Biochemist: How does a small protein grip a surface where hydrophobic side chains lie among arginines and other charged groups, which are costly to pull out of water? That is the problem posed by this Hpt domain protein from Bacillota.

The target sequence is: MTVQQYYAAIGADYNEVIRRLGNEDRIRRFLLKFPADQSFSTLCHSLAENQYEEAFRAAHSLKGISMNLGLTPLAESSSAVTEALRAGPPSEDIGPLFAQLEGDYNTILAAIQGLSQA

The starting minibinder, in which the mutations are made, is: GLTEEERESEEMARAGPPNPILEEMKRERLESLRERLRDIRERRERDLSEEEFREKMRELKRDKREHFEHMRGNVVGLFREKREIEKEIRKVE

Backbone model:
């Protein structure tokens, strides 16, 4: 699968990403590095331990990398979790927001395997 | 609630260690902007119409703003780099 097909498959805007990173080789390289990013696992562990400041930083980091790679669904769900954690312990159950983020993350990762296999 | 300036200050103060992949991407985004600016400068004297030049500079300035607009990741180096690339843009214009 090409980089362009990857972005079409996840419903994102390839033209925005090519503008940012300049060429497809750079985009492909960072997409293939994305699974090594630890922000999602850190978010999971910190939420399980009620470490809300660390969870906020992890969600914010995940949002940042998602925005830079044009991973629009995950950027949006990461943003929602970031906002829910901004004031520390969430006032509402964060479960639904996290469930959306987890689903988006898994979809993004599964699609990257298609990129590796061409 | 928080003003936009207060929110930005809070995020800068709360930033943990830089995300290494995000930092690498930000450096390469900035390098890409510099490559484009150089290409525009070189092509202006050779083969860009005035309309093409203005369009390319408009797109580059938009992408520069997007790169620097939200300093939520790593802000210290970005202010310096923003001033530097803005000076480079002015030299081309």
């Amino acid at each position: 699968m090409t980089v362009q097909q990857y972005y079409a498959a996840i419903g994102a805007d390839y033209n925005e990403v090519i503008r940012r990173l300049g060429n497809e080789d750079r985009i492909r390289r960072f997409l293939l590095k994305f699974p090594a990013d630890q922000s999602f696992s850190t978010l999971c562990h910190s939420l399980a331990e009620n470490q809300y400041e660390e969870a906020f930083r992890a969600a914010h980091s995940l949002k940042g990398i998602s925005m830079n790679l044009g991973l629009t669904p995950l950027a949006e769900s990461s943003s929602a979790v970031t906002e829910a954690l901004r004031a520390g312990p969430p006032s509402e159950d964060i479960g639904p927001l996290f469930a959306q983020l987890e689903g988006d993350y898994n979809t993004i990762l599964a699609a990257i395997q298609g990129l590796s296999q061409a | 609630g928080l003003t936009e300036e207060e929110r930005e200050s809070e995020e800068m103060a709360r930033a943990g260690p830089p995300n290494p992949i995000l930092e690498e991407m930000k450096r390469e985004r900035l390098e890409s902007l510099r490559e484009r600016l150089r290409d525009i400068r070189e092509r202006r004297e050779r083969d860009l119409s005035e309309e093409e030049f203005r369009e390319k500079m408009r797109e580059l300035k938009r992408d520069k703003r997007e790169h620097f607009e939200h300093m939520r990741g790593n802000v210290v180096g970005l202010f310096r780099e923003k001033r530097e690339i803005e000076k480079e843009i002015r030299k081309v214009e």

Structural biologist: Every structure and effect on binding discussed here is predicted, and none is measured.

Biochemist: What happens with p.Arg29Lys and p.Arg72Glu together?

Structural biologist: Binder Arg29, in helix 2, lies against target Arg20 and Leu21 and hydrogen bonds to Asn68, while loop residue Arg72 touches target His60. The pair is predicted to be tolerated, without gain, so the starting design remains the parent, our best so far. Lys29 bonds to the target's Arg20 backbone and Glu72 forms a salt bridge with target Lys63, perhaps an even trade.

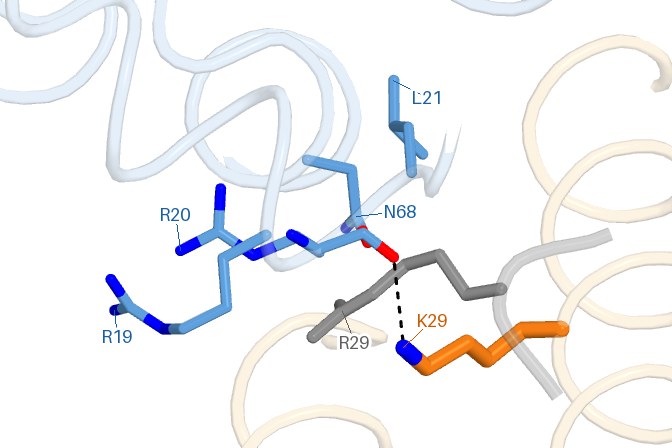
Binder p.Arg29Lys, with the old side chain gray, the new one orange, and target Arg20, Leu21 and Asn68 blue. In every panel, a dashed line is a polar contact in that particular model; the discussion ignores those that don't recur across predictions.

Biochemist: And p.Ile21Asp with p.Arg62Glu?

Structural biologist: Ile21 in binder helix 2 rests on target Lys33 and Asp37, and Arg62 in helix 3 sits near target Arg19. The mutant ranks far worse. It has no reliable docked arrangement. A carboxylate beside target Asp37 could be repelled, but neither mutation is tested alone.

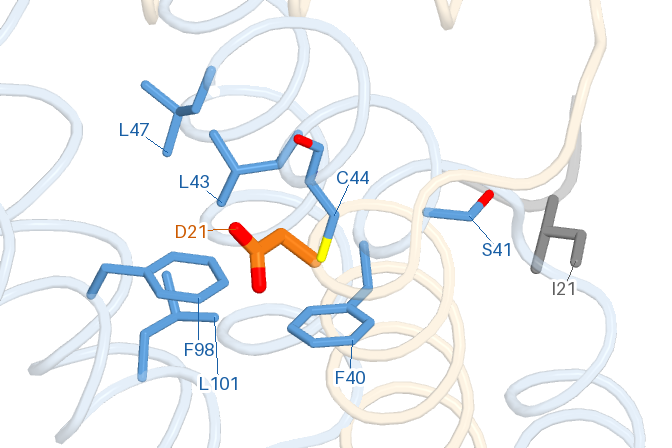
Binder p.Ile21Asp, overlaid on the parent's pose, with target Phe40, Ser41 and Cys44.

Biochemist: What about p.Arg14Leu with p.Asp63Asn?

Structural biologist: Binder Arg14, in helix 1, pairs with target Glu53, leans on Phe56 and bonds to the Arg86 backbone. Binder Asp63, in helix 3, pairs with target Arg19. Predicted binding is greatly reduced. The binder's placement becomes uncertain, possibly because two salt bridges go at once.

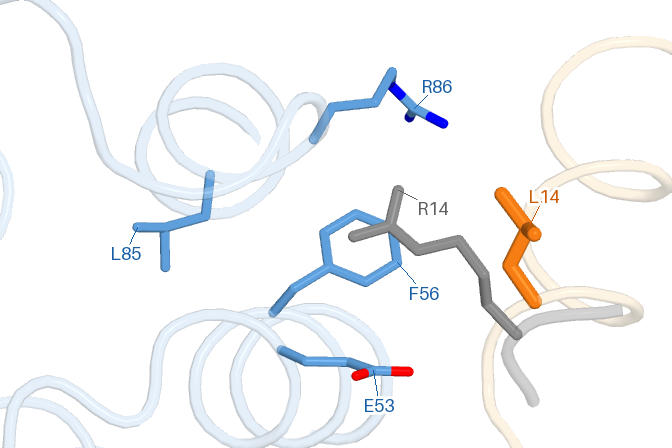
Binder p.Arg14Leu with target Glu53, Phe56 and Arg86.

Biochemist: How does p.Met25Leu fare?

Structural biologist: Met25 in binder helix 2 nestles among target Phe30, Ile65, Asn68 and Leu69. This mutant ranks better and becomes the parent. Leu25 exchanges target Ile65 for Leu21, and binder Ser32 gains contacts with target Leu21 and Gly22. Branched, less flexible leucine probably fits this hydrophobic patch more snugly.

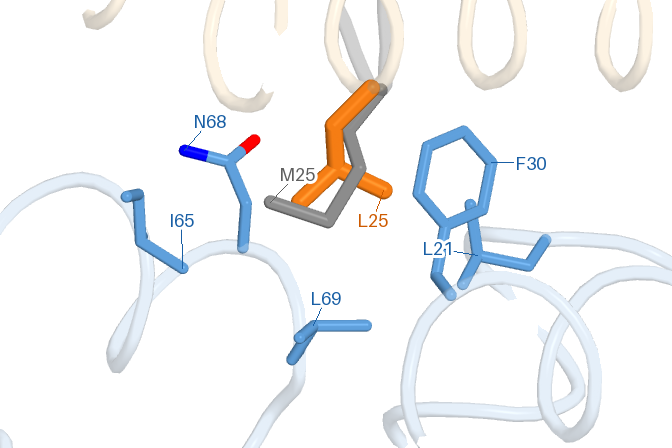
Binder p.Met25Leu among target Leu21, Phe30, Ile65, Asn68 and Leu69.

Biochemist: What does p.Ser32His do?

Structural biologist: Ser32, further along binder helix 2, hydrogen bonds to the backbone of target Leu21 and Gly22. Predicted binding is essentially unchanged, and serine stays. Histidine lies against those two residues and bonds to the target's Arg19 backbone instead, apparently an equivalent arrangement here.

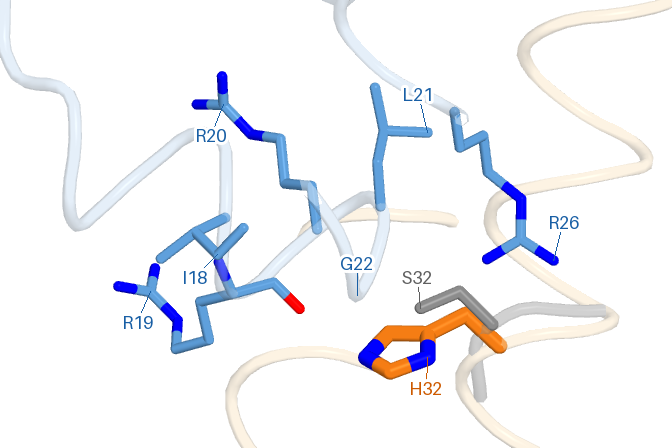
Binder p.Ser32His beside target Arg19, Leu21 and Gly22.

Biochemist: And p.Glu66Trp?

Structural biologist: Glu66 in binder helix 3 forms a salt bridge with target Arg19. The mutation is predicted to be advantageous and is carried forward. Trp66 lies against target Arg20 and Asn68, and binder Arg29 gains hydrogen bonds to both backbones. In this background, the broad indole surface may outweigh the lost ion pair.

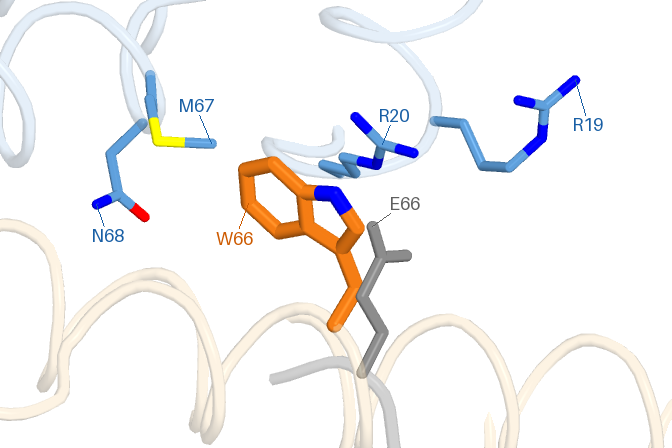
Binder p.Glu66Trp with target Arg19, Arg20, Met67 and Asn68.

Biochemist: What about p.Gly16Gln?

Structural biologist: Gly16, in the loop after binder helix 1, only grazes target Arg57. The mutant ranks worse. Glutamine merely brushes target Arg57 and His60, while binder Arg14 loses target Glu53, Phe56 and Arg86. Replacing flexible glycine may shift the neighbouring helix.

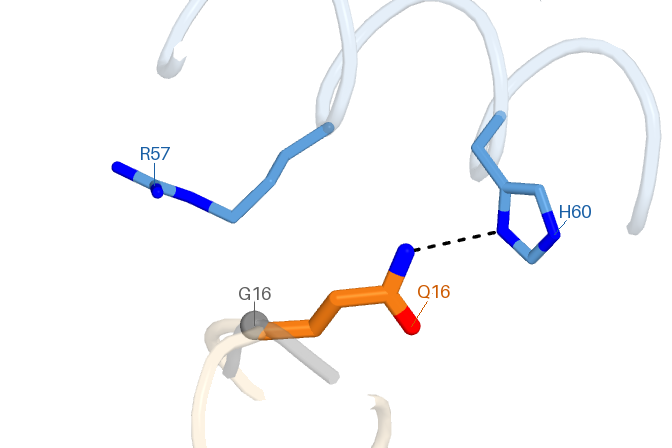
Binder p.Gly16Gln near target Arg57 and His60.

Biochemist: And p.Leu2Gln?

Structural biologist: Leu2, at the binder's amino terminus, has no lasting contact with the target. The mutation is predicted to impair binding severely. Gln2 has none either, though binder Ile21 loses target Phe30 and Ile65. Local contacts do not explain this result.

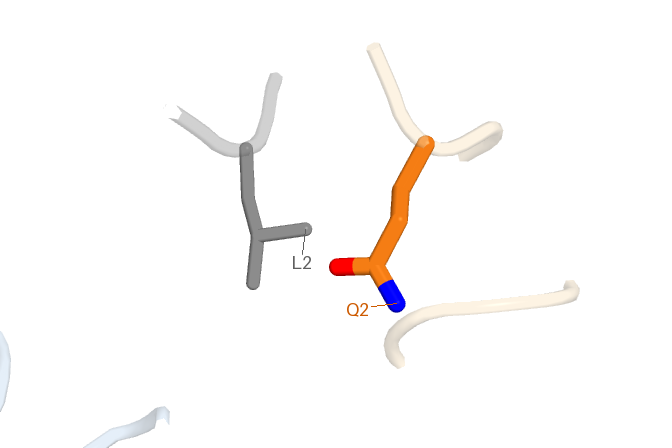
Binder p.Leu2Gln, with the parent overlaid on the mutant's pose and no target residue near enough to draw.

Biochemist: What does p.Ser32His do in the parent carrying Trp66?

Structural biologist: Here binder Ser32 just skims target Arg26. Predicted binding is improved, and His32 joins the parent. It again bonds to the target's Arg19 backbone and covers Leu21 and Gly22, while binder Glu24 gains a salt bridge with target Arg29. Serine contributes little in this background, so histidine's contacts are probably now a net gain.

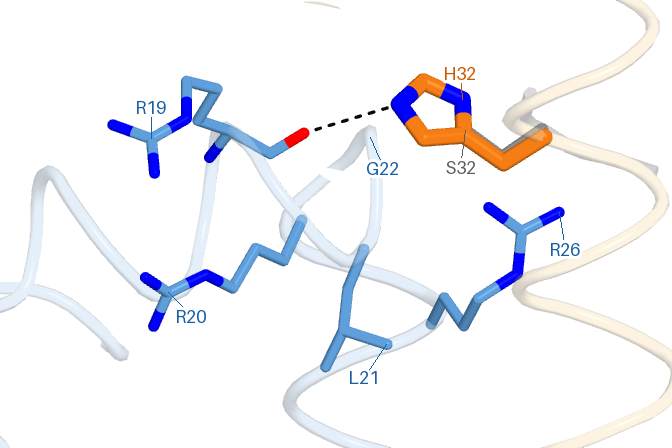
Binder p.Ser32His with target Arg19, Leu21, Gly22 and Arg26.

Biochemist: How about p.Gly16Gln with p.Glu45Gly?

Structural biologist: Binder Gly16 lightly touches target Arg57, and Glu45 in helix 2 has no regular target partner. This mutant ranks far worse. The Gln16 backbone bonds to target Arg57, but binder Ile21 loses target Phe30 and Lys33. Glycine might destabilize helix 2, although its effect is not isolated.

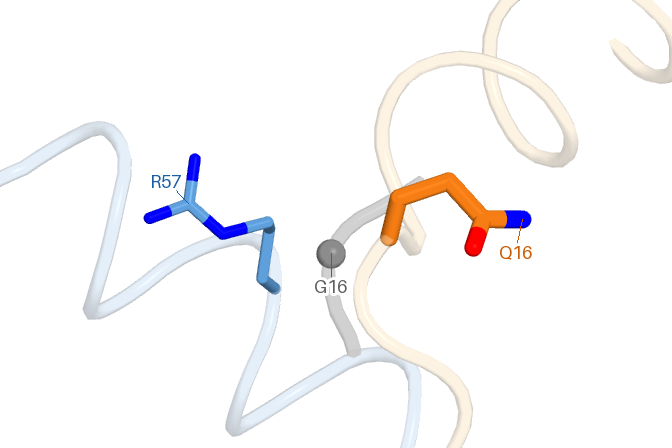
Binder p.Gly16Gln beside target Arg57.

Biochemist: And p.Trp66Glu with p.Met71Phe?

Structural biologist: In binder helix 3, Trp66 covers target Arg20, Met67 and Asn68, and Met71 also meets that asparagine. The pair is predicted to be highly damaging. Glu66 recovers its salt bridge with target Arg19, but Phe71 scarcely reaches Asn68. Thinner packing there may be responsible.

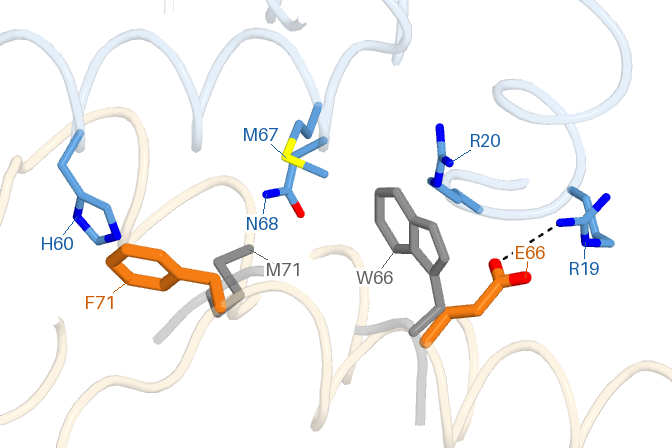
Binder p.Trp66Glu and p.Met71Phe with target Arg19, Arg20, Met67 and Asn68.

Biochemist: What about p.Met71Phe alone?

Structural biologist: Binder Met71 rests on target Asn68, and replacing it is enough to rank far worse. Phe71 makes no stable contact, and binder Arg29 loses its bond to the target's Asn68 backbone. A rigid ring probably cannot settle where flexible methionine does.

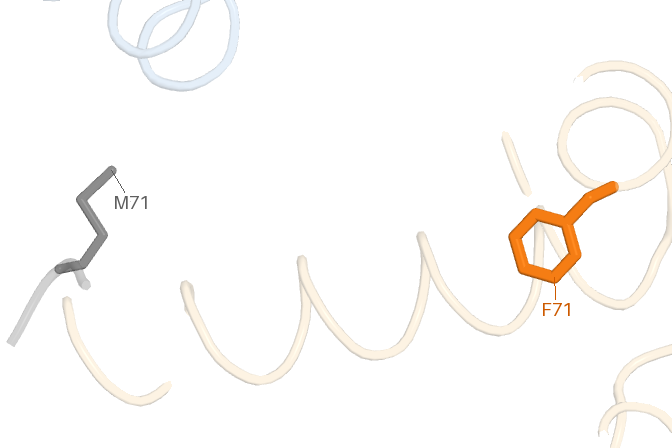
Binder p.Met71Phe, with the parent overlaid on the mutant's pose and no target residue within drawing range.

Biochemist: How does p.Glu11Thr compare?

Structural biologist: Glu11 in binder helix 1 hydrogen bonds to target His60 and forms a salt bridge with Arg86. Predicted binding is reduced. Thr11 touches target Phe56 and His60 and hydrogen bonds to Arg86, but a neutral hydroxyl may not make up for the missing charge.

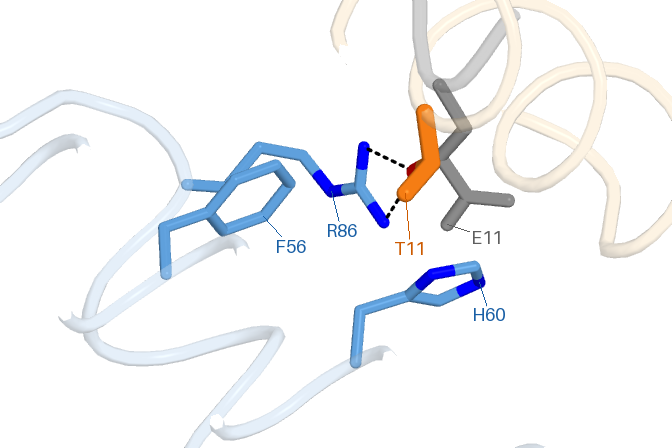
Binder p.Glu11Thr with target Phe56, His60 and Arg86.

Biochemist: And p.Asn19Gln?

Structural biologist: Asn19, in the loop before binder helix 2, hydrogen bonds to target Asp37 and Ser61. The mutation is predicted to impair binding. Gln19 bonds to target Asp37, Ser39 and the Ser61 backbone, yet binder Ile21 loses contact with Asp37. The extra methylene may disturb the local spacing.

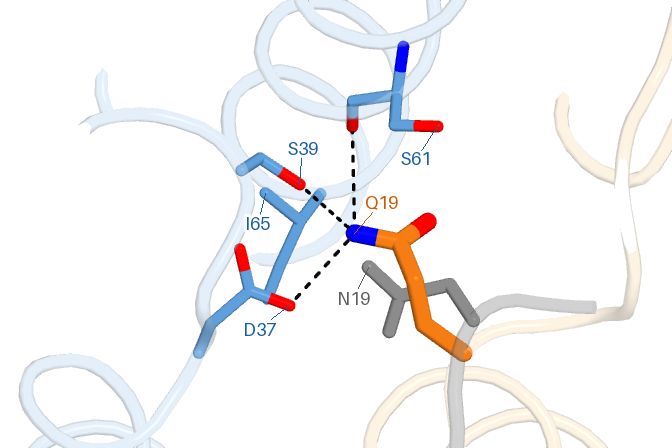
Binder p.Asn19Gln with target Asp37, Ser39 and Ser61.

Biochemist: What comes of p.Ala15Lys with p.Trp66Glu?

Structural biologist: Ala15 in binder helix 1 grazes target Arg57, while Trp66 covers target Arg20, Met67 and Asn68. The mutant ranks worse. Lys15 reaches target His60 and Glu66 pairs with target Arg19 and Arg20, but binder Ile21 loses target Phe30 and Ile65. The new ion pairs may not repay the lost packing, though neither mutation can be singled out.

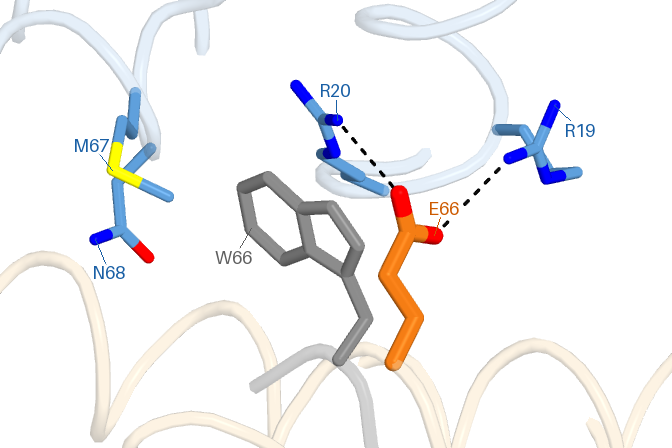
Binder p.Trp66Glu with target Arg19, Arg20, Met67 and Asn68.

Biochemist: And p.Gly16Gln with p.Trp66Glu?

Structural biologist: Binder Gly16 skims target Arg57, and Trp66 has the same three partners. The pair is predicted to improve binding, and both mutations enter the parent. Gln16 only brushes target Arg57 and Ser61, and Glu66 hardly meets target Arg20. Binder Arg14 loses its partners, but Met12 settles on target Phe56 and His60, and Leu25 regains target Leu69. Helix 1 may find another seating. Since Gln16 ranks worse alone in an earlier parent, and Trp66 earlier outranks glutamate, the benefit seems to depend on the combination.

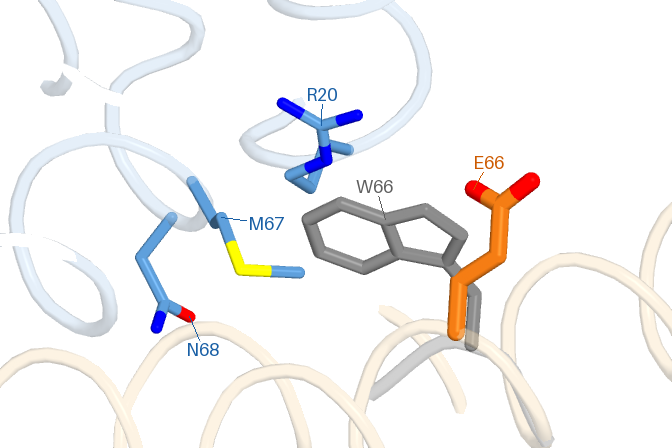
Binder p.Trp66Glu beside target Arg20, Met67 and Asn68.

Biochemist: What about p.Arg29Val with p.Arg62Ile?

Structural biologist: Binder Arg29 lies against target Arg20 and Leu21 and bonds to Asn68, while binder Arg62 sits near target Arg19. Predicted binding is sharply reduced. Val29 keeps the packing without the hydrogen bond, Ile62 finds no consistent partner, and the binder shifts, taking Met12 off target Phe56 and His60. Relieving like-charge repulsion apparently does not offset these losses.

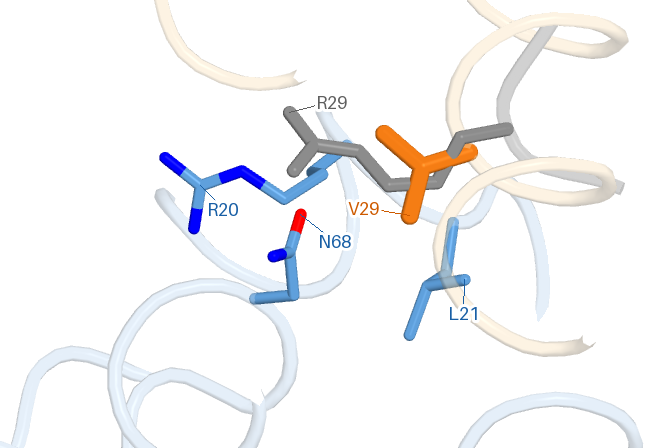
Binder p.Arg29Val with target Arg20, Leu21 and Asn68.

Biochemist: How do p.Arg36Lys and p.Asn74Met fare?

Structural biologist: Arg36 in binder helix 2 just reaches target Arg19, and loop residue Asn74 hydrogen bonds to target His60. The pair is predicted to be tolerated, ranking about level, so the parent stays. Lys36 bonds to the target's Arg19 backbone, and Met74 rests on target His60 and Gly64. Losses elsewhere, including binder Asn19's bond to target Ser61, may cancel these gains.

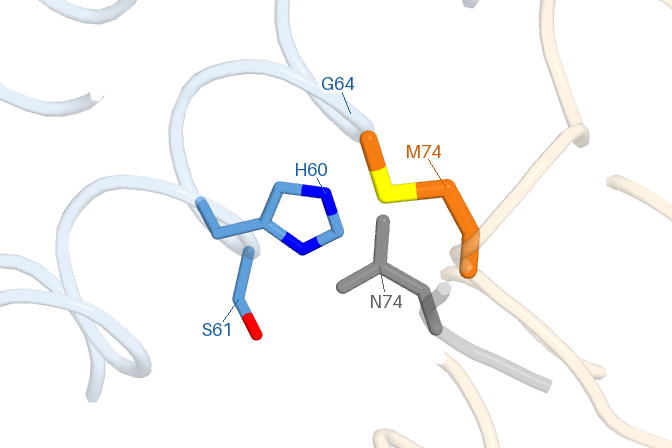
Binder p.Asn74Met with target His60, Ser61 and Gly64.

Biochemist: And p.Asn74His?

Structural biologist: Binder Asn74 has that hydrogen bond to target His60. The mutation is predicted to be strongly damaging. His74 holds no steady contact, and binder Met12 leaves target Phe56 and His60, although Arg14 returns to target Glu53 and Phe56. The ring may be unable to engage His60 as asparagine and methionine do.

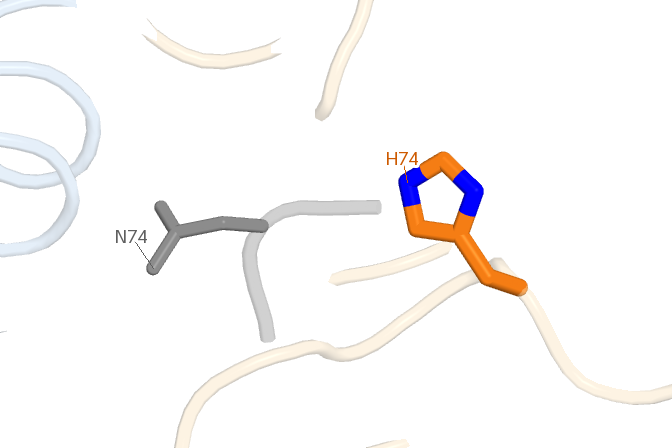
Binder p.Asn74His, with the parent overlaid on the mutant's pose and no target residue close enough to show.

Biochemist: Which design ranks best overall?

Structural biologist: The one carrying p.Gly16Gln, p.Met25Leu and p.Ser32His, with position 66 back to glutamate. It ranks far better than the start, and its interface is predicted with confidence.

Its sequence is: GLTEEERESEEMARAQPPNPILEELKRERLEHLRERLRDIRERRERDLSEEEFREKMRELKRDKREHFEHMRGNVVGLFREKREIEKEIRKVE

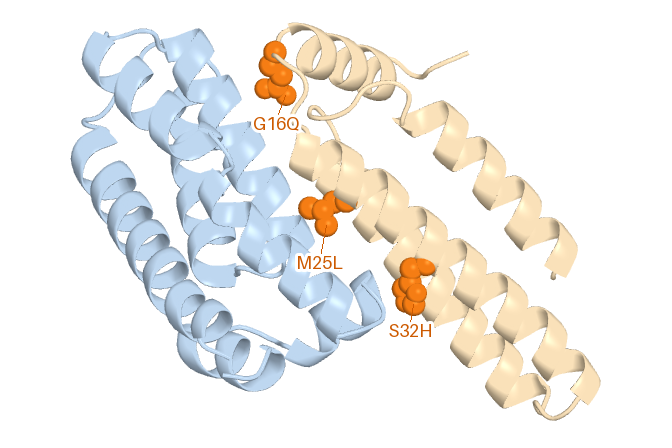
The whole final complex, with the target pale blue, the binder pale orange, and side chains that differ from the start as orange spheres.

Biochemist: So what does this target want from a binder?

Structural biologist: The predictions favor a hydrophobic centre on binder helix 2, where Ile21, Leu22 and Leu25 together cover target Leu21, Phe30, Ile65 and Leu69. At its rim, acidic binder residues answer the target's positive charges: Glu24 and Glu28 meet target Arg26, Arg29 and Lys33, and Asp63 meets target Arg19.

They also favor polar side chains of the proper reach. Binder Asn19 bonds to target Asp37 and Ser61, binder Arg29 to target Asn68, His32 to the target's Arg19 backbone, and Asn74 to target His60. Flexible methionines complete the packing, with binder Met12 on target Phe56 and His60, and Met71 on target Asn68.

In the binder, they argue against phenylalanine at 71, histidine at 74, glutamine at 2 or 19 and threonine at 11. From paired mutations only, they also discourage charging Ile21 or shortening Arg29 to valine. Preferences at binder positions 16, 32 and 66 appear to depend on the rest of the sequence, so these are best judged in combination.